Scientist: The binder covers a patch of helices and neighbouring loops on a protein-glutamate methylesterase from Sulfurimonas, where hydrophobic side chains lie among charged ones. The binder is a nanobody, numbered sequentially along its chain.

Target: MLENSQLERVILIGASTGGPGQIEKIIKALPKLKHTTIIIAQHMALDFIASFVKRLGEHSSNSIHIIENALRLRAGEIYICQGITTIHSTNVGLEFHLTCSKEYKYNPDINALFSSFAPFVKSYKTLGIILTGIGDDGVSGCKELSLMGARTITQTQESAIVDGMPLRARQSIESIEIDDTNGIKNKIMEFCN

Starting nanobody: QVQLQESGGGLVQAGDSLRLSCAASGRTSSIEVYGWFRQAPGKEREFVAGIYRRVDTTHYADFVKGRFTISRDNVKNTVYLQMNSLKPEDTAVYYCAADALGFVEDFSDVYDYWGQGTQVTVSS

The two are predicted to dock like this:
Amino acid sequence: MLENSQLERVILIGASTGGPGQIEKIIKALPKLKHTTIIIAQHMALDFIASFVKRLGEHSSNSIHIIENALRLRAGEIYICQGITTIHSTNVGLEFHLTCSKEYKYNPDINALFSSFAPFVKSYKTLGIILTGIGDDGVSGCKELSLMGARTITQTQESAIVDGMPLRARQSIESIEIDDTNGIKNKIMEFCN
Amino acid sequence: QVQLQESGGGLVQAGDSLRLSCAASGRTSSIEVYGWFRQAPGKEREFVAGIYRRVDTTHYADFVKGRFTISRDNVKNTVYLQMNSLKPEDTAVYYCAADALGFVEDFSDVYDYWGQGTQVTVSS
Repeated sequence: MLENSQLERVILIGASTGGPGQIEKIIKALPKLKHTTIIIAQHMALDFIASFVKRLGEHSSNSIHIIENALRLRAGEIYICQGITTIHSTNVGLEFHLTCSKEYKYNPDINALFSSFAPFVKSYKTLGIILTGIGDDGVSGCKELSLMGARTITQTQESAIVDGMPLRARQSIESIEIDDTNGIKNKIMEFCN
Repeated sequence: QVQLQESGGGLVQAGDSLRLSCAASGRTSSIEVYGWFRQAPGKEREFVAGIYRRVDTTHYADFVKGRFTISRDNVKNTVYLQMNSLKPEDTAVYYCAADALGFVEDFSDVYDYWGQGTQVTVSS
């Protein structure tokens, strides 16, 4: 099955330290997705990704998938990165590619994921989200999404467990929206309509 | 890959203080969150407090806020629970836990590594 629903909207979420609990609150609140996919790059050691996905799935109305090489990006699904992940077009839609390239600093690398989607922002309504974390991964990729016309959101200082990535996003991305975790959850739900 | 050992439990009177310690060994750099849990006889294990290894963010169960304090020493790979103003209802086996996933709030019971527990008994 090449598609089960037409993909219209893509949400990309990047997080580091403090991210799992916030991601879980977001996923728990979602109704069954139809024309939207959500792709999550959470900094996490590879051997813990399966446990992360299992826990997110316990209270989710949506199936949650670990990304594997050449997996098709399908509407109505939630995907969790497990390595350096980029998105590419094919004859029949979009698919994920995993790489071992040394050019990326993180695994998963949030910038790599976000930047790879930039060419597709004009074809799909796109929301880029930077949540809590140490450092600045994801900020440059999120800026690329914003420059291509994607909506972007990051956290307030008060709602971030670690205000490294959100602070850098607020400083670097002129049009970025700022909200607390509950507000971001609500904006995701509105975006999925 | 991570081992946890609790110490500091014992028998005390209501109103007393105790400090629990938990020494972590093995692959300690993979830990994102330390937690303390407790289990009283006939009850389910419940979350007490959690702390991130890499930042000073903490969380407490509603029943212990103001009386207990979680802290850590990353050089010693040790997490502590300072328990003040103890009550008989605090009587339980206290468990140290460590988690690579980093959930602290509603789902803090999904921890990868657990200690054997230390008994705390508070007499009236």

Colleague: All the structures and outcomes here are computed, and none has been checked by experiment.

Scientist: We begin with F103->Y in the nanobody's CDR3. The phenylalanine rests against target residues P20, G21, E24, F52 and R55. What happens?

Colleague: It is predicted to weaken binding. The tyrosine hydrogen-bonds to E24 and keeps G21, but leaves the others as the pose shifts. Its hydroxyl probably fits this partly hydrophobic site poorly.

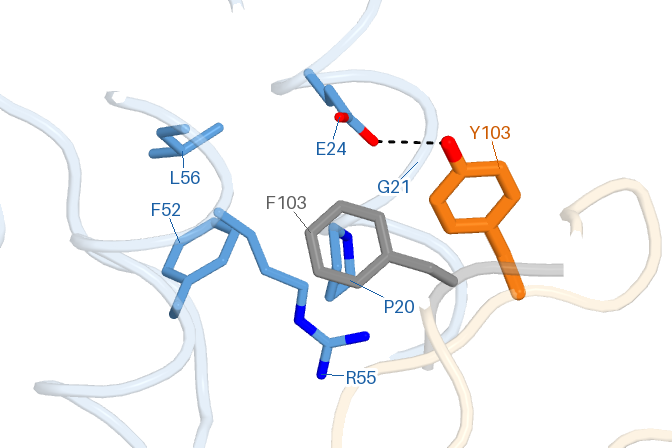
F103->Y near target P20, E24, F52 and R55, with the old side chain gray, the new one orange and target residues blue. Here and below, any dashes link polar atoms that lie close in one sampled model; the discussion ignores those that don't recur across predictions.

Scientist: Next come A100->V and V110->Y in CDR3. The alanine touches the target's F48, and the valine its R55.

Colleague: The pair is predicted to stabilize the complex and becomes the running best. V100 stays on F48, while Y110 lies against R55 and E24 and hydrogen-bonds to E24. The binder's R27 gains F48, though its E105 loses a salt bridge to target K25. Fuller packing and the hydrogen bond may both help.

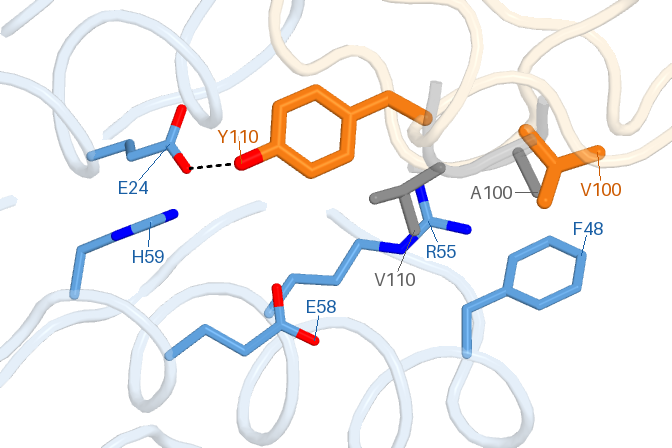
A100->V and V110->Y with target E24, F48 and R55.

Scientist: What about V33->I in CDR1 with T57->V in CDR2? V33 has no lasting target contact, while T57 meets the target's I161 and hydrogen-bonds to its backbone.

Colleague: This is a better predicted binder, and both edits carry forward. I33 also stays off the target, and V57 only grazes I161, without the hydrogen bond. The contacts don't explain the gain.

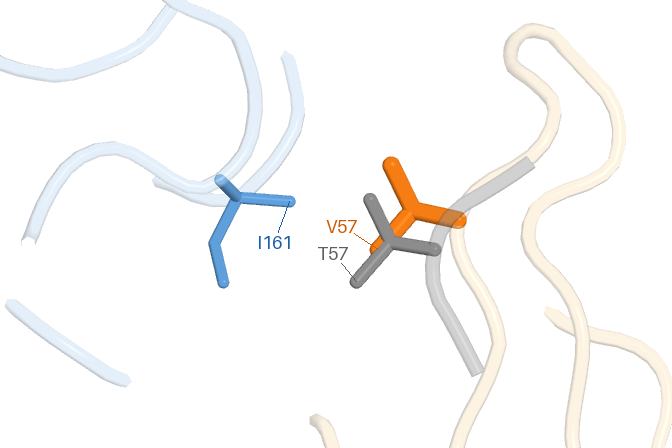
T57->V beside target I161.

Scientist: Now R27->D in CDR1 with F103->K. The arginine forms a salt bridge with target D47 and touches F48; the phenylalanine meets P20, E24, F52 and R55.

Colleague: That is predicted to destabilize the complex severely. No reliable binding arrangement emerges, so new contacts can't be assigned. Plausibly, aspartate repels D47 and lysine is unsuited to lying beside F52 and R55.

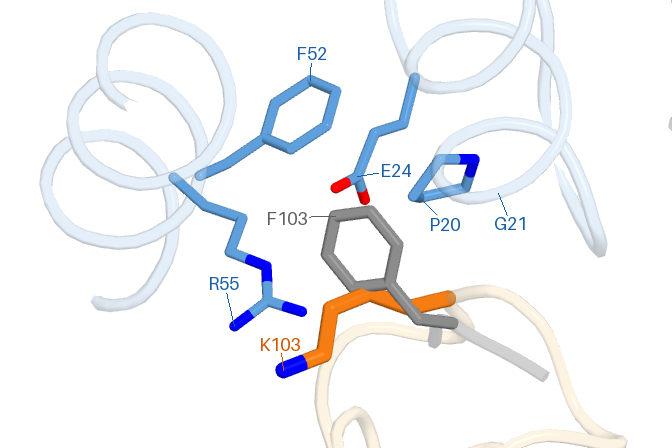
F103->K with target P20, E24, F52 and R55.

Scientist: The next step pairs S30->A in CDR1 with L101->I in CDR3. The serine touches target F48, and the leucine sits among M44, F48, S51 and F52.

Colleague: Predicted binding is essentially unchanged, so the running best stays. A30 keeps F48, and I101 trades S51 for P20. Similar sizes probably preserve the fit.

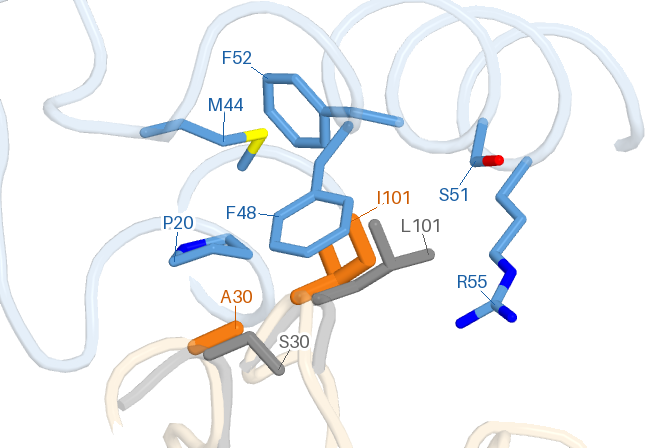
S30->A and L101->I with target P20, M44, F48, S51 and F52.

Scientist: And Y52->L in CDR2 with Y110->L? The binder's Y52 covers target T17, G18 and I161, while Y110 hydrogen-bonds to E24 and leans on R55.

Colleague: The design is predicted to bind more weakly. L52 retains only I161, and L110 makes no persistent contact. Leucine seems to lack the reach of these rings, though either edit could be responsible.

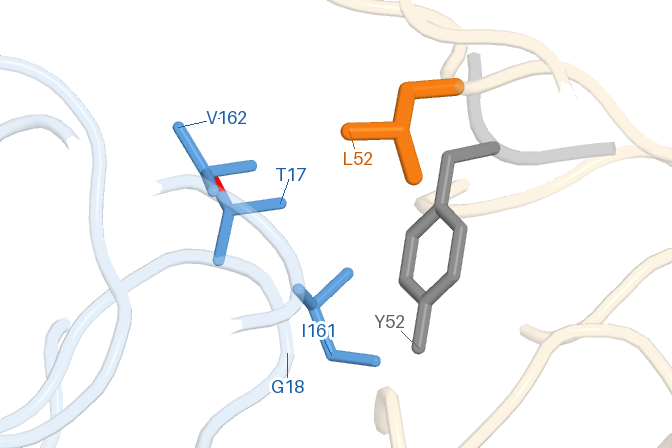
Y52->L with target T17, G18, I161 and V162.

Scientist: Consider V100->F with L101->F. Both old residues contact target F48, and the leucine also reaches M44, S51 and F52.

Colleague: They are strongly disfavored by the calculation. Both rings meet F48, and F101 keeps M44 and S51 but misses F52. The binder's E32 gains a hydrogen bond to the backbone of target G18, yet adjacent rings probably crowd this patch.

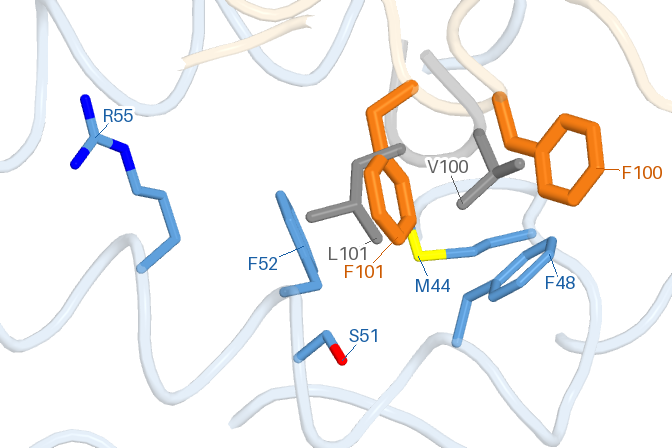
V100->F and L101->F with target M44, F48, S51 and F52.

Scientist: How does R27->Y fare, replacing the arginine that pairs with target D47 and touches F48?

Colleague: It gives a poorer predicted binder. The tyrosine holds neither contact. Being uncharged, it cannot form the salt bridge, which likely accounts for the loss.

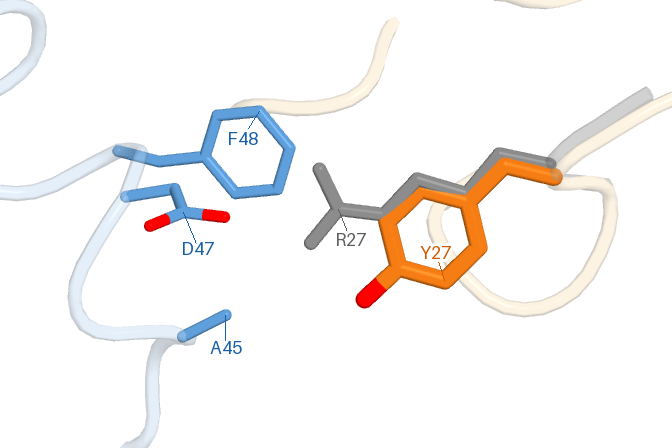
R27->Y near target A45, D47 and F48.

Scientist: Take L101->F alone, where leucine meets target M44, F48, S51 and F52.

Colleague: It is predicted to weaken binding. The ring keeps those partners and adds R55, and the binder's E32 picks up T17 and G18. However, its Y110 loses E24 and R55, and its Y52 loses G18. The extra bulk appears to disturb contacts elsewhere.

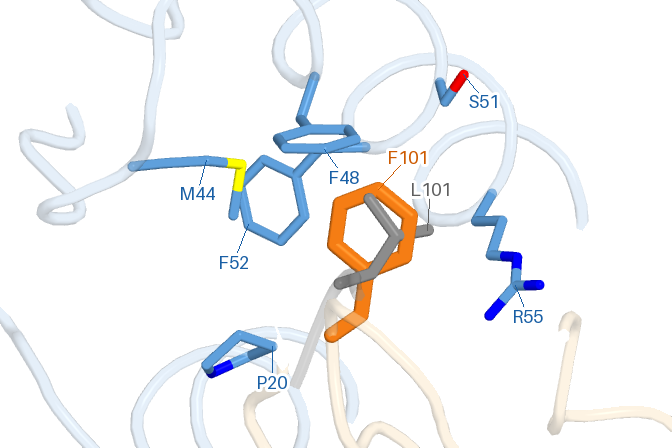
L101->F among target M44, F48, S51, F52 and R55.

Scientist: Then V57->S with G102->V in CDR3? The valine brushes target I161, and the glycine lightly touches P20 and G21.

Colleague: This design is predicted to bind far more weakly. Both positions keep their faint contacts, but the binder's Y52 loses G18 and Y110 loses its hydrogen bond to E24. Glycine may allow a close approach or loop shape that valine cannot, though the serine could also contribute.

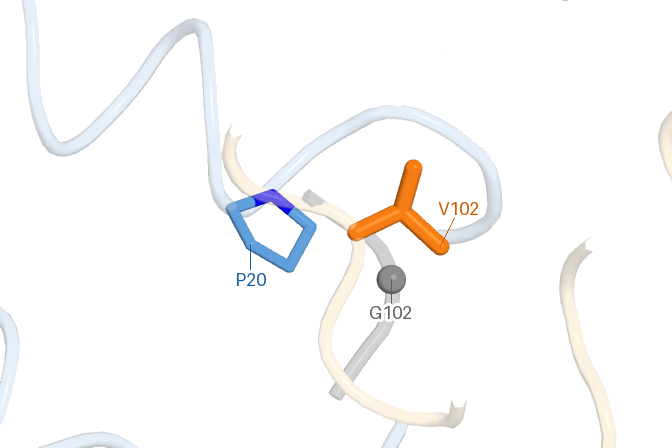
G102->V beside target P20.

Scientist: What of Y52->F with V100->L? The tyrosine lies over target T17, G18 and I161, and the valine against F48.

Colleague: The calculation disfavors them. Both replacements keep those partners, but the binder's L101 loses target F52. The longer leucine may displace its neighbour, or the missing hydroxyl may matter.

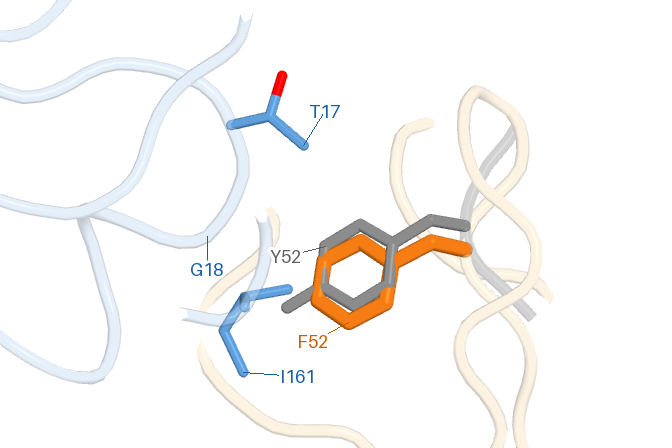
Y52->F with target T17, G18 and I161.

Scientist: Now V57->I, where valine just skims the target's I161.

Colleague: It is predicted to destabilize the complex. Isoleucine brushes I161 and V162 without settling against either. The contacts offer no clear cause, though space may be limited.

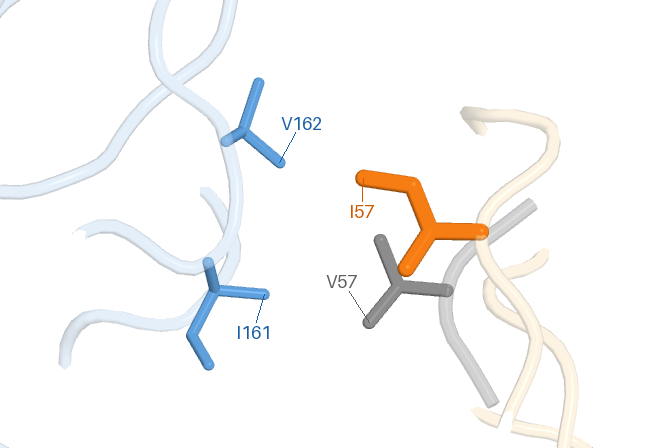
V57->I near target I161 and V162.

Scientist: And R27->G, at the arginine that contacts target D47 and F48?

Colleague: That is a much poorer predicted binder. Glycine makes no lasting contact. As with tyrosine, the salt bridge is gone, and added loop flexibility may deepen the loss.

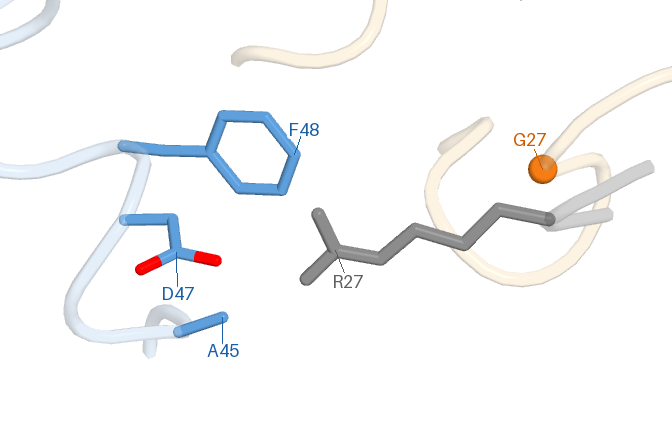
R27->G near target A45, D47 and F48.

Scientist: Next is F107->K in CDR3. The phenylalanine touches target R55 in the starting design, but has no stable contact in the running best.

Colleague: It is predicted to strengthen binding, and is carried forward. Lysine stays clear of the target too, so contacts give no explanation. Perhaps a polar residue suits this position better than an unengaged hydrophobic ring.

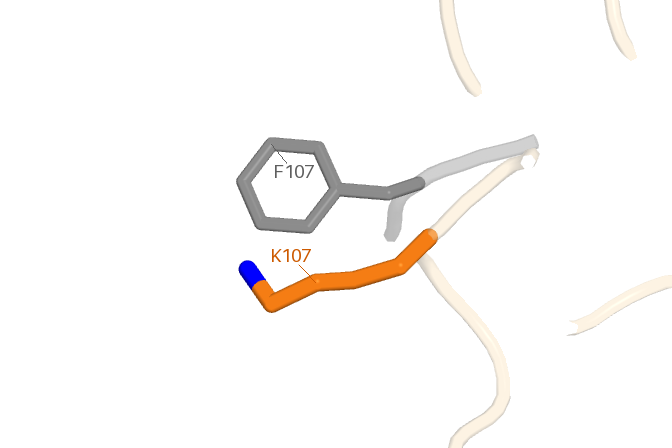
F107->K, with no target residue near enough to draw.

Scientist: What about V104->N, also in CDR3? The valine has no persistent target partner.

Colleague: It is favored by the calculation and joins the running best. Asparagine has no partner either, but the binder's D109 gains a salt bridge with target R55, while its E105 comes close to the like-charged E24. The effect is probably indirect, through loop shape.

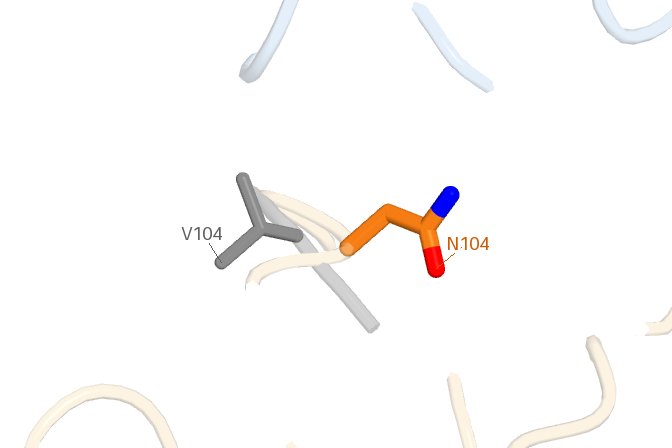
V104->N, with no target residue within drawing range.

Scientist: And K107->D, reversing the charge on a residue that stays off the target?

Colleague: Predicted binding is about the same, so lysine remains. Aspartate also makes no steady contact, and the binder's D109 loses its salt bridge to R55. This suggests that neither that bridge nor the sign of the charge at 107 is decisive.

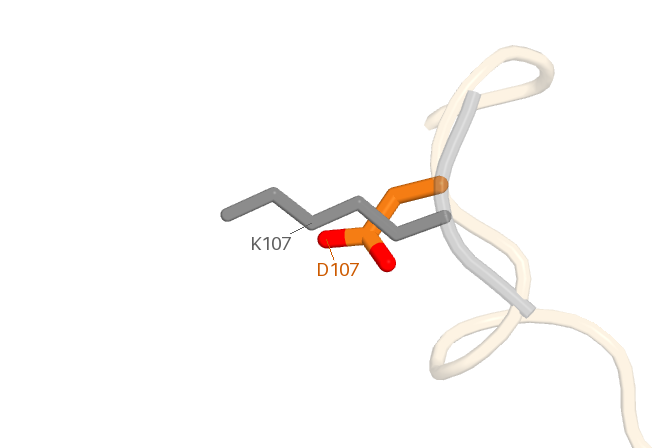
K107->D, with no target residue close enough to show.

Scientist: Which design comes out best overall?

Colleague: The one carrying V33->I, T57->V, A100->V, V104->N, F107->K and V110->Y. It is predicted to bind far more tightly than the start, with a confidently modelled interface.

Final nanobody: QVQLQESGGGLVQAGDSLRLSCAASGRTSSIEIYGWFRQAPGKEREFVAGIYRRVDVTHYADFVKGRFTISRDNVKNTVYLQMNSLKPEDTAVYYCAADVLGFNEDKSDYYDYWGQGTQVTVSS

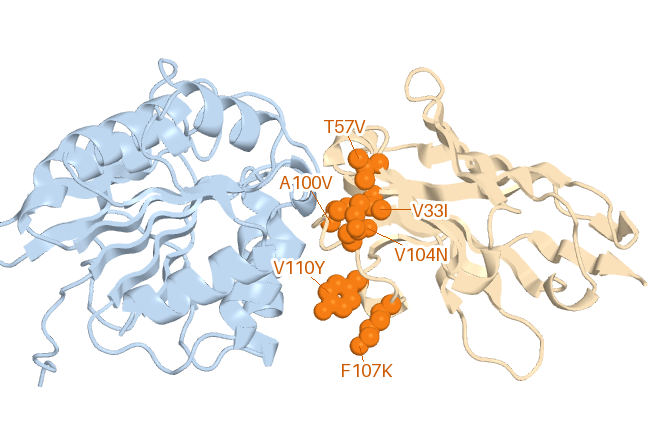
The final complex, with the target pale blue, the binder pale orange and side chains that differ from the start as orange spheres.

Scientist: So what does this target want from a binder?

Colleague: The predictions favor a closely fitted hydrophobic centre. That means leucine, or perhaps isoleucine, at binder position 101 against target M44, F48 and F52, and phenylalanine at 103 against P20, F52 and R55. Around it they favor arginine at 27 for D47. On evidence from paired edits, they also favor valine at 100 on F48, glycine at 102, tyrosine at 110 for E24 and R55, and tyrosine at 52 over T17, G18 and I161.

The binder's R54, V55 and V57 cover the target loops around I134, I161 and V162, while polar residues are preferred at 104 and 107, off the target. The predictions argue against removing the arginine at 27, adding a hydroxyl at 103, or enlarging 57 or 101, even when the bigger side chain touches more of the target.